# Mutational analysis of a minibinder against a gammaproteobacterial globin

Target, a globin from Gammaproteobacteria (possibly one domain of the protein): MTTHRDLAALLGRERISAVVADFYDRVRHDPELGPTFAGVRDWDEVKARIGHFWWIDLGGQRYRDDVYNPHTVHRHFGVRPGQVDPWLRLFEATVRDHLPAELAEVWLTRARRMADWVRTELQNPTSNKKQED

Starting design, an 82-residue minibinder: PSIEELRERMEILQVKLDQLVEEISSASPEEYEEIARALEEIEQEAYDILQEFNETGEEDPELEKMLFLIFLKASIYRDQLQ

Co-folded model of the target and the binder:
Amino acid sequence: MTTHRDLAALLGRERISAVVADFYDRVRHDPELGPTFAGVRDWDEVKARIGHFWWIDLGGQRYRDDVYNPHTVHRHFGVRPGQVDPWLRLFEATVRDHLPAELAEVWLTRARRMADWVRTELQNPTSNKKQED
Amino acid sequence: PSIEELRERMEILQVKLDQLVEEISSASPEEYEEIARALEEIEQEAYDILQEFNETGEEDPELEKMLFLIFLKASIYRDQLQ
Repeated sequence: MTTHRDLAALLGRERISAVVADFYDRVRHDPELGPTFAGVRDWDEVKARIGHFWWIDLGGQRYRDDVYNPHTVHRHFGVRPGQVDPWLRLFEATVRDHLPAELAEVWLTRARRMADWVRTELQNPTSNKKQED
Repeated sequence: PSIEELRERMEILQVKLDQLVEEISSASPEEYEEIARALEEIEQEAYDILQEFNETGEEDPELEKMLFLIFLKASIYRDQLQ
């Protein structure tokens, strides 16, 4: 049974990078998500860092010296609970456009799990109230 | 490494993260760079543990969740210092 940790070997680094690069091209031009990222100065670096994150998560060996800080990107989408679902829908569309349905669903099942973890963390009422106080 | 060893490393990271977060509340600006470097080291170690965990082939959803949250929290606090 294929799990998300098999995908790096099955897809290869080039294909995973291409999916992530296309996703951020779509984010950049999305009416709802794009404005959040208006301040990004180096989209190639965003793509490279997040591509590396997904490569490791999908079972790949680290190939960059720097540790990517996903907070920078997640802050642009995942800081507000209302933006997690639009992000996930766009990601789903992108992955499905690039991969056979069976492999796409393996990656998307993993992405949905992570989205749930982000939603739970962002929905902490104490955290939000402290920031306003 | 065994799943048990990886869990122990994750627990050590959680303790270090909690300690650094406490230090931030009373830290002066002169201390921000040192604390940020320590947070970056936590992010790097979390990446290493995740990679090693994936190589085991074992399932441990709670370990995965805790590693992700350690990484996320370290990243958030480091960004606040920069």

The site spanned two neighboring patches. Binder helix 2 lay against target His52, Phe53, Ile56 and Asp57 and the loop bearing Gln61 and Arg62, while the binder's following loop met target Arg5. Binder helix 3 covered target Phe53, Trp117 and Val118, bordered by the charged Arg110, Arg113 and Glu121.

All complex structures were predicted, and all binding effects were judged from their computed interface scores, not measured. Each trial was compared with the parent sequence, meaning the best design up to that point.

## Trial 1: Q51A and L69A

With Q51A in helix 2 and L69A in helix 3, predicted affinity fell. Binder Gln51 had hydrogen-bonded to target Gln61 and the Arg62 backbone, and binder Leu69 had rested against target Glu121. The alanines only grazed the target, and the binder shifted, separating its Leu50 from target Ile56. Either truncation could have been responsible.

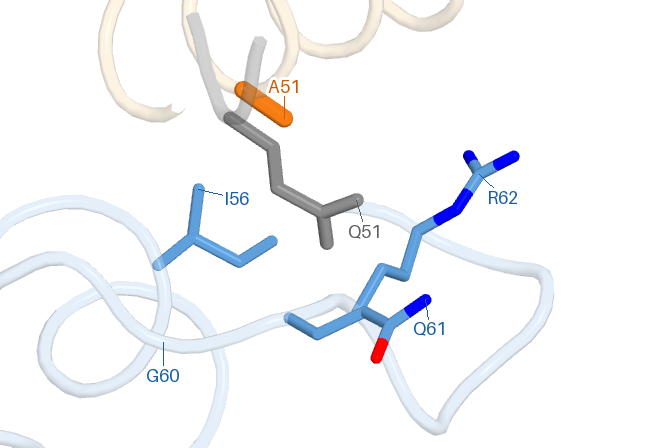
Q51A near target Ile56, Gln61 and Arg62, with the old side chain in gray, the new one in orange and target residues in blue. Each close-up shows one of several predicted models, with close polar atoms joined by dashes; only those that persist from model to model count as bonds in the text.

## Trial 2: I76L

The helix 3 mutation I76L was predicted to be tolerated. Binder Ile76 had made no consistent contact, whereas leucine reached target Phe77, and binder Lys73 formed a salt bridge with target Glu121. These additions brought no clear benefit, and the mutation was not retained.

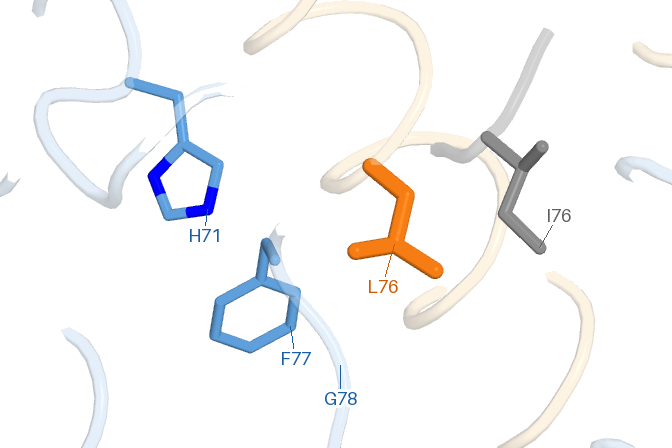
I76L with target His71, Phe77 and Gly78.

## Trial 3: N54Y and I76Q

The pair N54Y (helix 2) and I76Q (helix 3) underperformed in silico. Binder Asn54 had lain against target Arg5 and hydrogen-bonded to the backbone of Ile56 and Asp57. The mutant could not be placed reliably, so its contacts were unknown. A bulky ring may have been a poor substitute for a compact amide, although I76Q was not excluded as the cause.

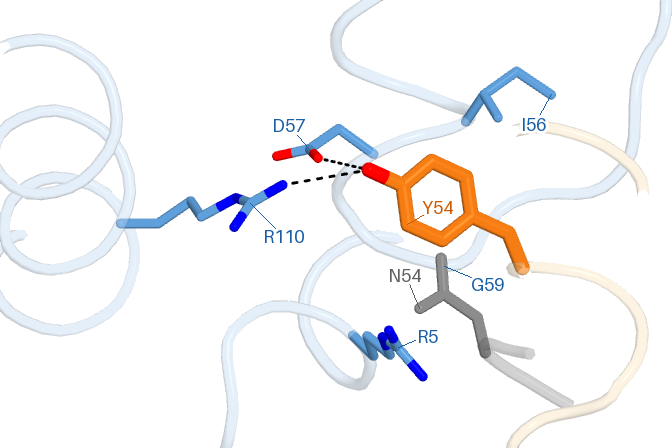
N54Y with target Arg5, Ile56, Asp57 and Arg110.

## Trial 4: F68W and D79E

Combining F68W and D79E, both in helix 3, gave a design inferior by the score. Binder Phe68 had nestled among target Phe53, Trp117 and Val118; tryptophan lost Val118 but reached Phe77 and Met114. Binder residue 79 remained marginal. The pose moved and helix 2 lost contacts with target Ile56, Gln61 and Arg62, possibly because the larger ring displaced the binder.

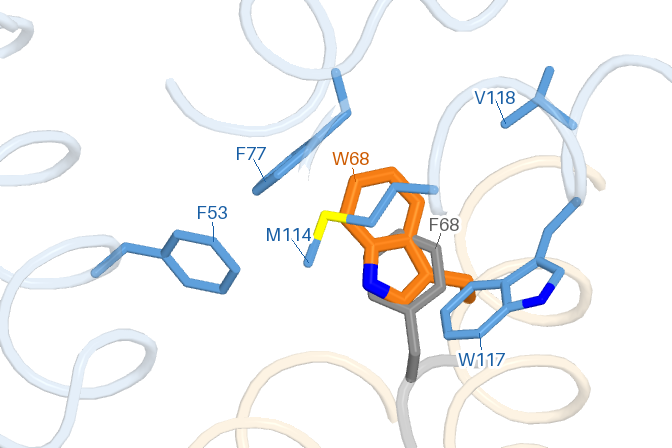
F68W among target Phe53, Phe77, Met114, Trp117 and Val118.

## Trial 5: D48E

On its own, D48E in helix 2 was predicted to be damaging. Both aspartate and glutamate formed a salt bridge with target Arg62, so the contacts did not explain the decline. Conserving the charge was insufficient, perhaps because the longer side chain was harder to hold in position.

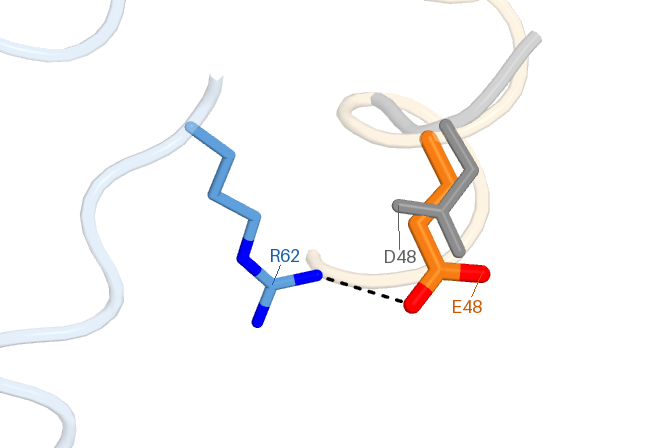
D48E beside target Arg62.

## Trial 6: E55P

Predicted affinity fell with E55P, near the end of helix 2. The hydrogen bond from binder Glu55 to target Gln61 disappeared, the binder shifted, and its Leu50 and Gln51 lost contacts with target Ile56, Gln61 and Arg62. Proline lacks a backbone NH and may have distorted the helix in addition to removing a polar contact.

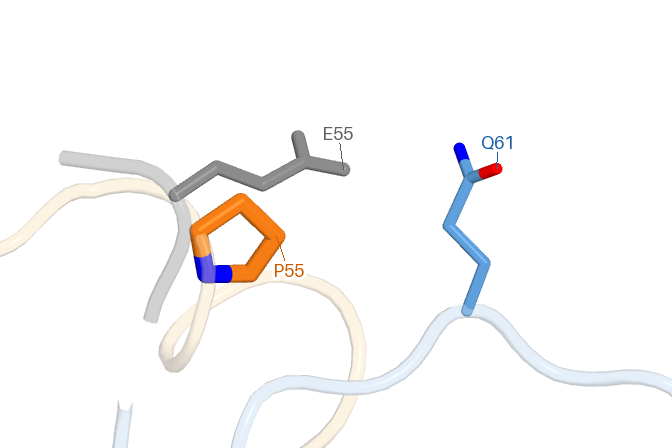
E55P beside target Gln61.

## Trial 7: P61I and D79S

A design carrying P61I and D79S, at opposite ends of helix 3, outperformed the parent sequence in silico. Binder Pro61 had only brushed target Trp117, while isoleucine packed against both Trp117 and Arg113. Binder Ser79 hydrogen-bonded to the backbone of target Arg75, a residue that aspartate had scarcely reached. Either the nonpolar packing or the new bond could have helped, and both mutations were carried forward.

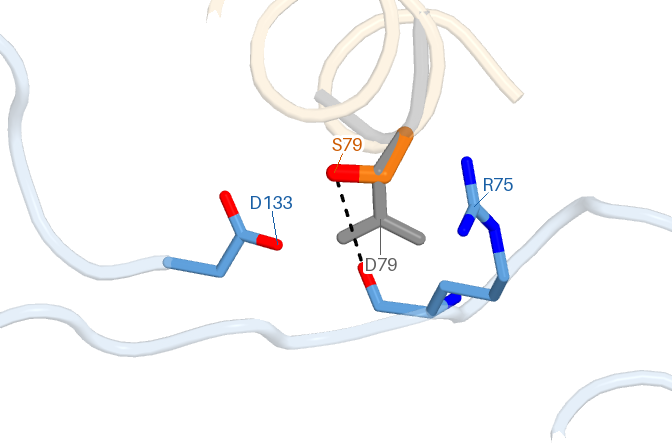
D79S with target Arg75 and Asp133, the old binder superimposed on the new pose.

## Trial 8: L50I and Y77K

Together, L50I (helix 2) and Y77K (helix 3) were inferior by the score. Binder Leu50 had packed against target Ile56 and Asp57, but isoleucine held neither contact and the pose shifted. Binder residue 77 made no steady contact in either form. This pointed, without proof, to position 50, where branching closer to the backbone may have spoiled the fit.

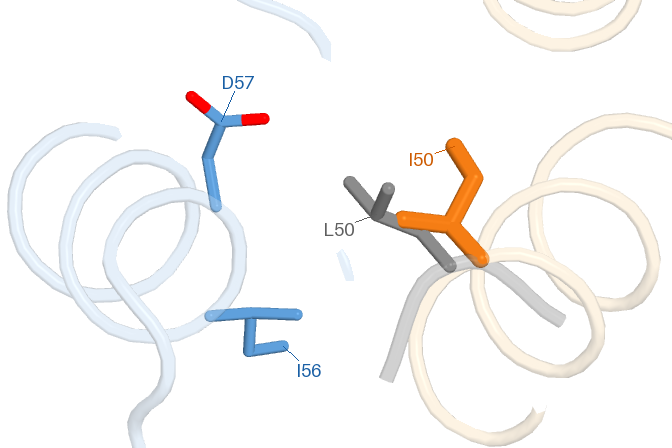
L50I with target Ile56 and Asp57.

## Trial 9: L72Y

The single mutation L72Y in helix 3 was predicted to be advantageous. Binder Leu72 had just skimmed target Val118; tyrosine packed against it and hydrogen-bonded to the backbone of target Val79. Binder Gln51 also reached target Ile56, and binder Lys73 paired with target Glu121. The aromatic ring probably filled this nonpolar patch more completely. The design became the parent sequence.

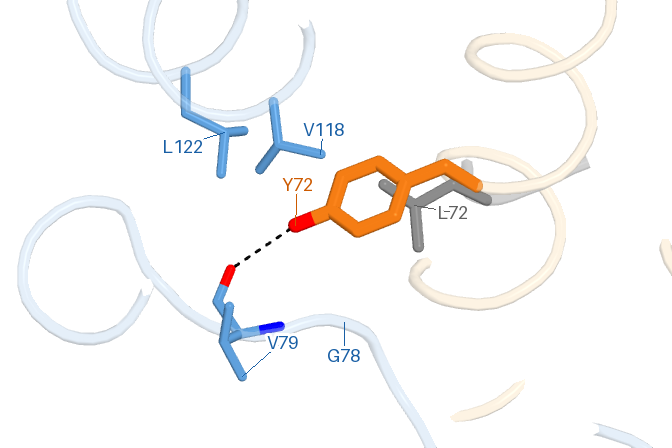
L72Y with target Gly78, Val79, Val118 and Leu122.

## Trial 10: Q44Y and Q51M

Predicted affinity fell sharply when helix 2 received Q44Y and Q51M. Binder Tyr44 kept the glutamine's hydrogen bond to the target Asp66 backbone and added packing there. Binder Met51 touched target Ile56 and Arg62, but could not reproduce the amide's hydrogen bonds to the target loop. Binder Leu50 also lost both target partners. As in trial 1, replacing Gln51 was a plausible but unisolated cause.

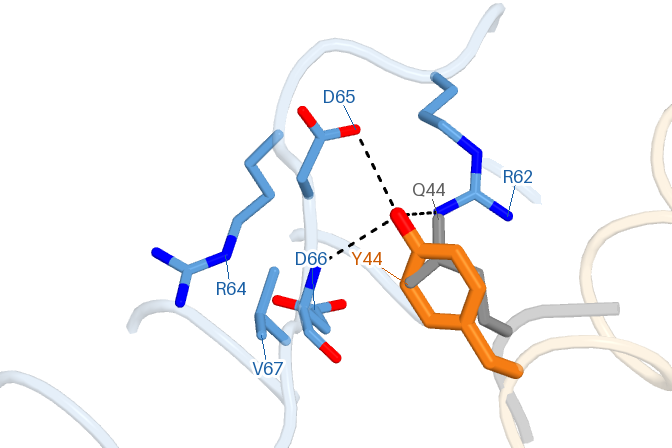
Q44Y with target Arg62, Asp65, Asp66 and Val67.

## Trial 11: Q44E and E58A

Q44E in helix 2, with E58A in the following loop, was predicted to be severely damaging. The binder adopted a different pose, losing the hydrogen bonds from its residue 44 to target Asp66 and from its residue 58 backbone to target Arg5. Glu44 may have been repelled by target Asp65 and Asp66, while E58A removed a negative charge near target Arg5. Their effects could not be separated.

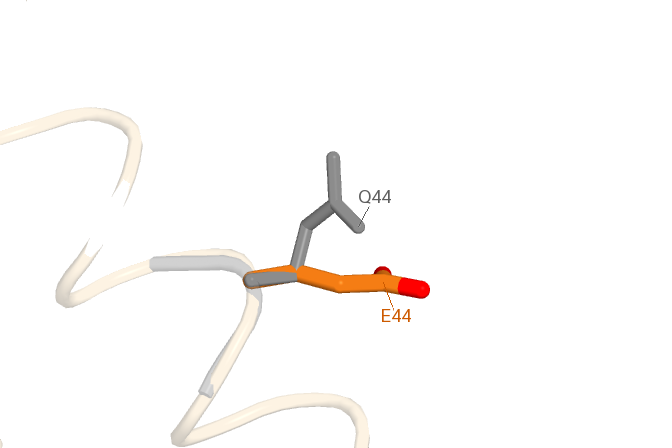
Q44E, with the old binder superimposed on the new pose and no target residue near enough to draw.

## Trial 12: Q44Y and Y47Q

Paired in helix 2, Q44Y and Y47Q were superior by the score. Binder Tyr44 lay against target Arg62 and Asp65, and its backbone hydrogen-bonded to Arg62. Binder Tyr47 had packed on target His52 and Ile56 and bonded to Asp66, whereas glutamine made only glancing contacts. Binder Glu59 and Arg78 gained polar contacts with target Arg5 and His76, respectively, although binder Gln51 lost its bond to target Gln61 and binder Phe53 and Asn54 lost contacts with target Arg5.

The smaller residue 47 may have let Tyr44 settle against the loop. Both mutations entered the parent sequence. Their success implicated Q51M in trial 10, or showed that Tyr44 depended on its neighbors.

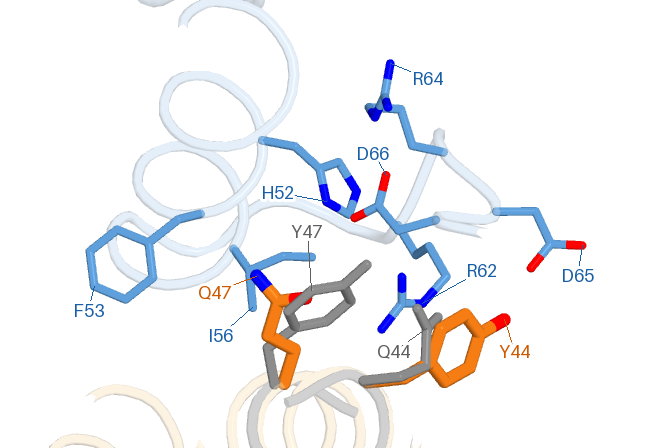
Q44Y and Y47Q with target His52, Phe53, Ile56, Arg62, Asp65 and Asp66.

## Trial 13: R37K and I61P

Predicted affinity was essentially unchanged by R37K (helix 2) with the reversion I61P (helix 3). Binder Lys37 packed against target Tyr68 as arginine had. Binder Pro61 largely withdrew from target Arg113 and Trp117, while binder Leu69 gained target Leu122. Ile61 therefore appeared dispensable in this background, but the parent sequence was kept.

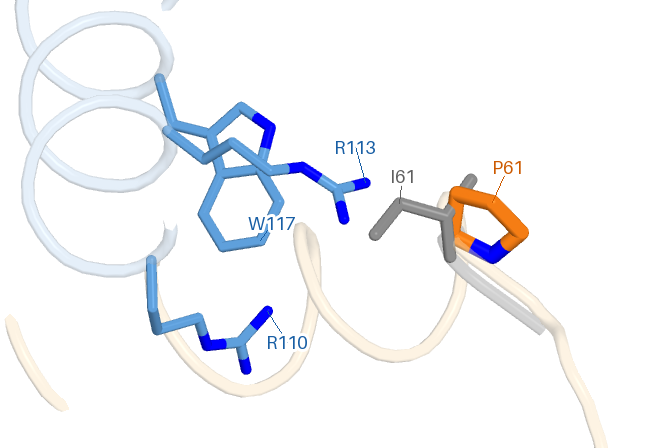
I61P with target Arg110, Arg113 and Trp117.

## Trial 14: E55A and Y72N

The combination of E55A (helix 2) and Y72N (helix 3) underperformed in silico. Binder Ala55 could not hydrogen-bond to target Gln61. Binder Asn72 bonded to target Asn69 but gave up the tyrosine's contacts with Phe77, Val118 and Val79, and packing around target Tyr68 also diminished. The new bond apparently did not offset these losses, though neither mutation could be blamed alone.

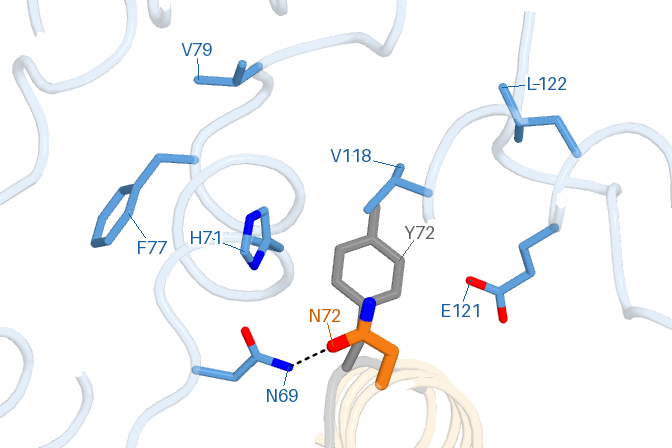
Y72N with target Asn69, Phe77, Val79 and Val118.

## Trial 15: E40G

E40G in helix 2 was predicted to be tolerated. Binder Glu40 had formed a salt bridge with target Arg49 and had both packed against and hydrogen-bonded to target Tyr68. Glycine lost all of this, and binder Arg78 released target His76. These contacts seemingly contributed little net benefit, perhaps because water competed for the polar groups. The mutation was not adopted.

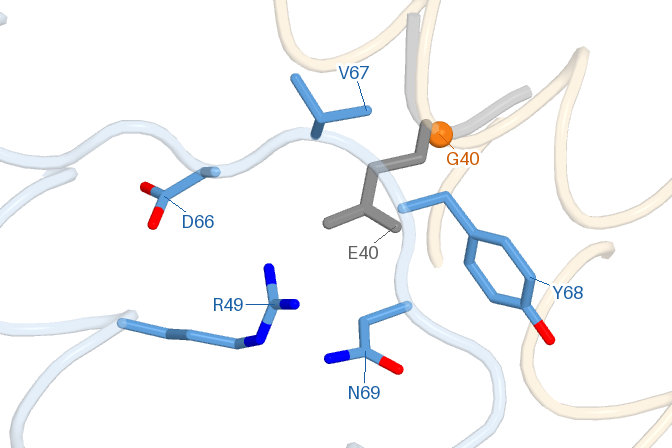
E40G with target Arg49, Val67, Tyr68 and Asn69.

## Trial 16: E40G and Y72F

Introducing E40G together with Y72F in helix 3 left the design level with the parent sequence by the score. Binder Phe72 retained target Val118 but lost Phe77 and the Val79 hydrogen bond. Binder Glu43 took over the salt bridge with target Arg49. Since E40G alone was neutral, the ring at position 72 appeared to matter more than its hydroxyl. Neither mutation was kept.

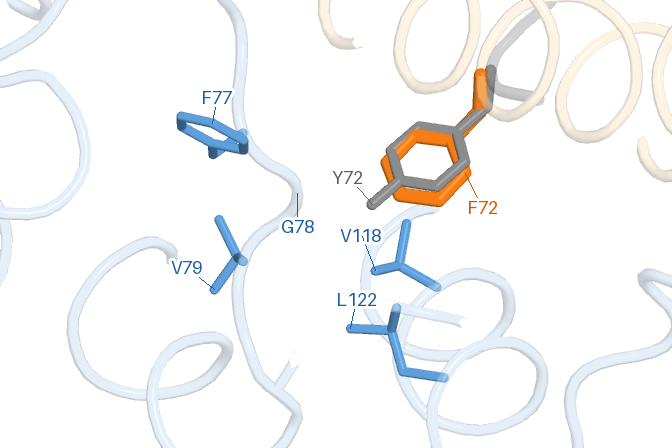
Y72F with target Phe77, Val79, Val118 and Leu122.

## Trial 17: R78F and Q82F

R78F in helix 3 and Q82F at the C-terminus had no clear effect on predicted affinity. Binder Arg78 had hydrogen-bonded to target His76 while lying near the like-charged Arg49; phenylalanine instead packed against target Tyr68. Binder residue 82 touched target Val73 in both forms. Relief of repulsion may have balanced the lost bond, and the parent sequence stood.

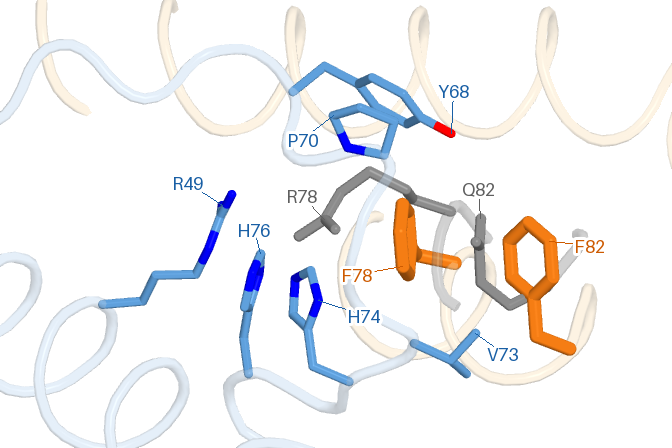
R78F and Q82F with target Arg49, Tyr68, Val73 and His76.

## Trial 18: D48V and L69R

With D48V in helix 2 and L69R in helix 3, the design underperformed by a wide margin in silico. Binder Val48 lost the salt bridge to target Arg62, while binder Arg69 added one to the existing packing on target Glu121. The pose shifted, and helix 2 gained contacts with target Val67 but lost others with Tyr68 and Arg49. Removal of Asp48 was a likely contributor, given that position's sensitivity in trial 5.

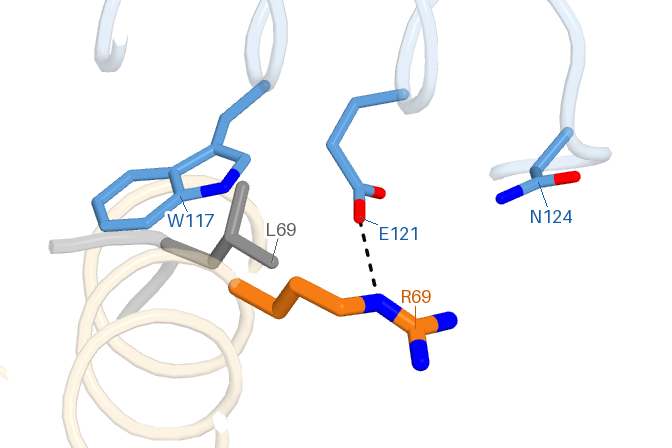
L69R with target Trp117, Glu121 and Asn124.

## The resulting design

The best design came from trial 12 and carried Q44Y, Y47Q, P61I, L72Y and D79S. It was far superior to the starting design by the score, and its interface was predicted with confidence.

Final sequence: PSIEELRERMEILQVKLDQLVEEISSASPEEYEEIARALEEIEYEAQDILQEFNETGEEDIELEKMLFLIFYKASIYRSQLQ

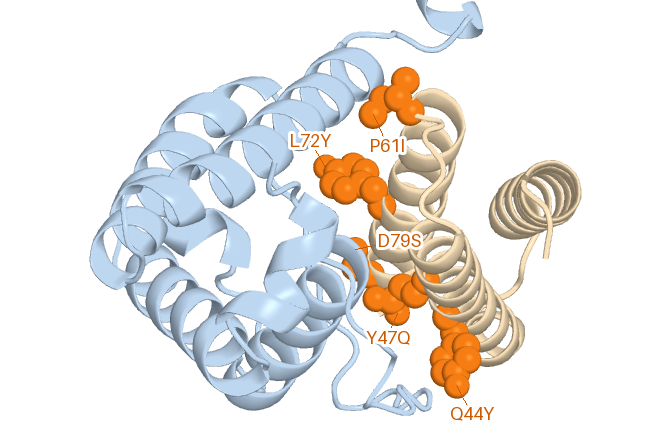
The final complex, with the target in pale blue, the binder in pale orange and side chains that differ from the start as orange spheres.

## What the predictions favor

On helix 2, the predictions favor short, acidic Asp48 opposite target Arg62 and nonpolar Leu50 against target Ile56 and Asp57. They also favor polar Gln51, Asn54 and Glu55 along the target's Ile56 to Arg62 stretch, and Tyr44 paired with Gln47. Acidic binder residues 58, 59 and 64 complemented target Arg5 and Arg110, although their individual contributions were not established.

On helix 3, they favor aromatic side chains over the nonpolar patch formed by target Phe53, Phe77, Met114, Trp117 and Val118: phenylalanine at binder position 68 and tyrosine or phenylalanine at 72. Binder positions 37, 40, 61, 76, 78 and 82 accepted the substitutions that were scored as neutral, and so offered some latitude.

The models argue against lengthening Asp48 and against proline at 55. On the weaker evidence of paired mutations, they also disfavor removing the charge at 48, an acid at 44, isoleucine at 50, nonpolar replacements at 51, greater bulk at 54 or 68, and a small polar residue at 72. Added contacts did not reliably raise predicted affinity, and a binder for this globin is expected to do best when it covers the nonpolar patch while keeping helix 2 seated against target Ile56 and Arg62.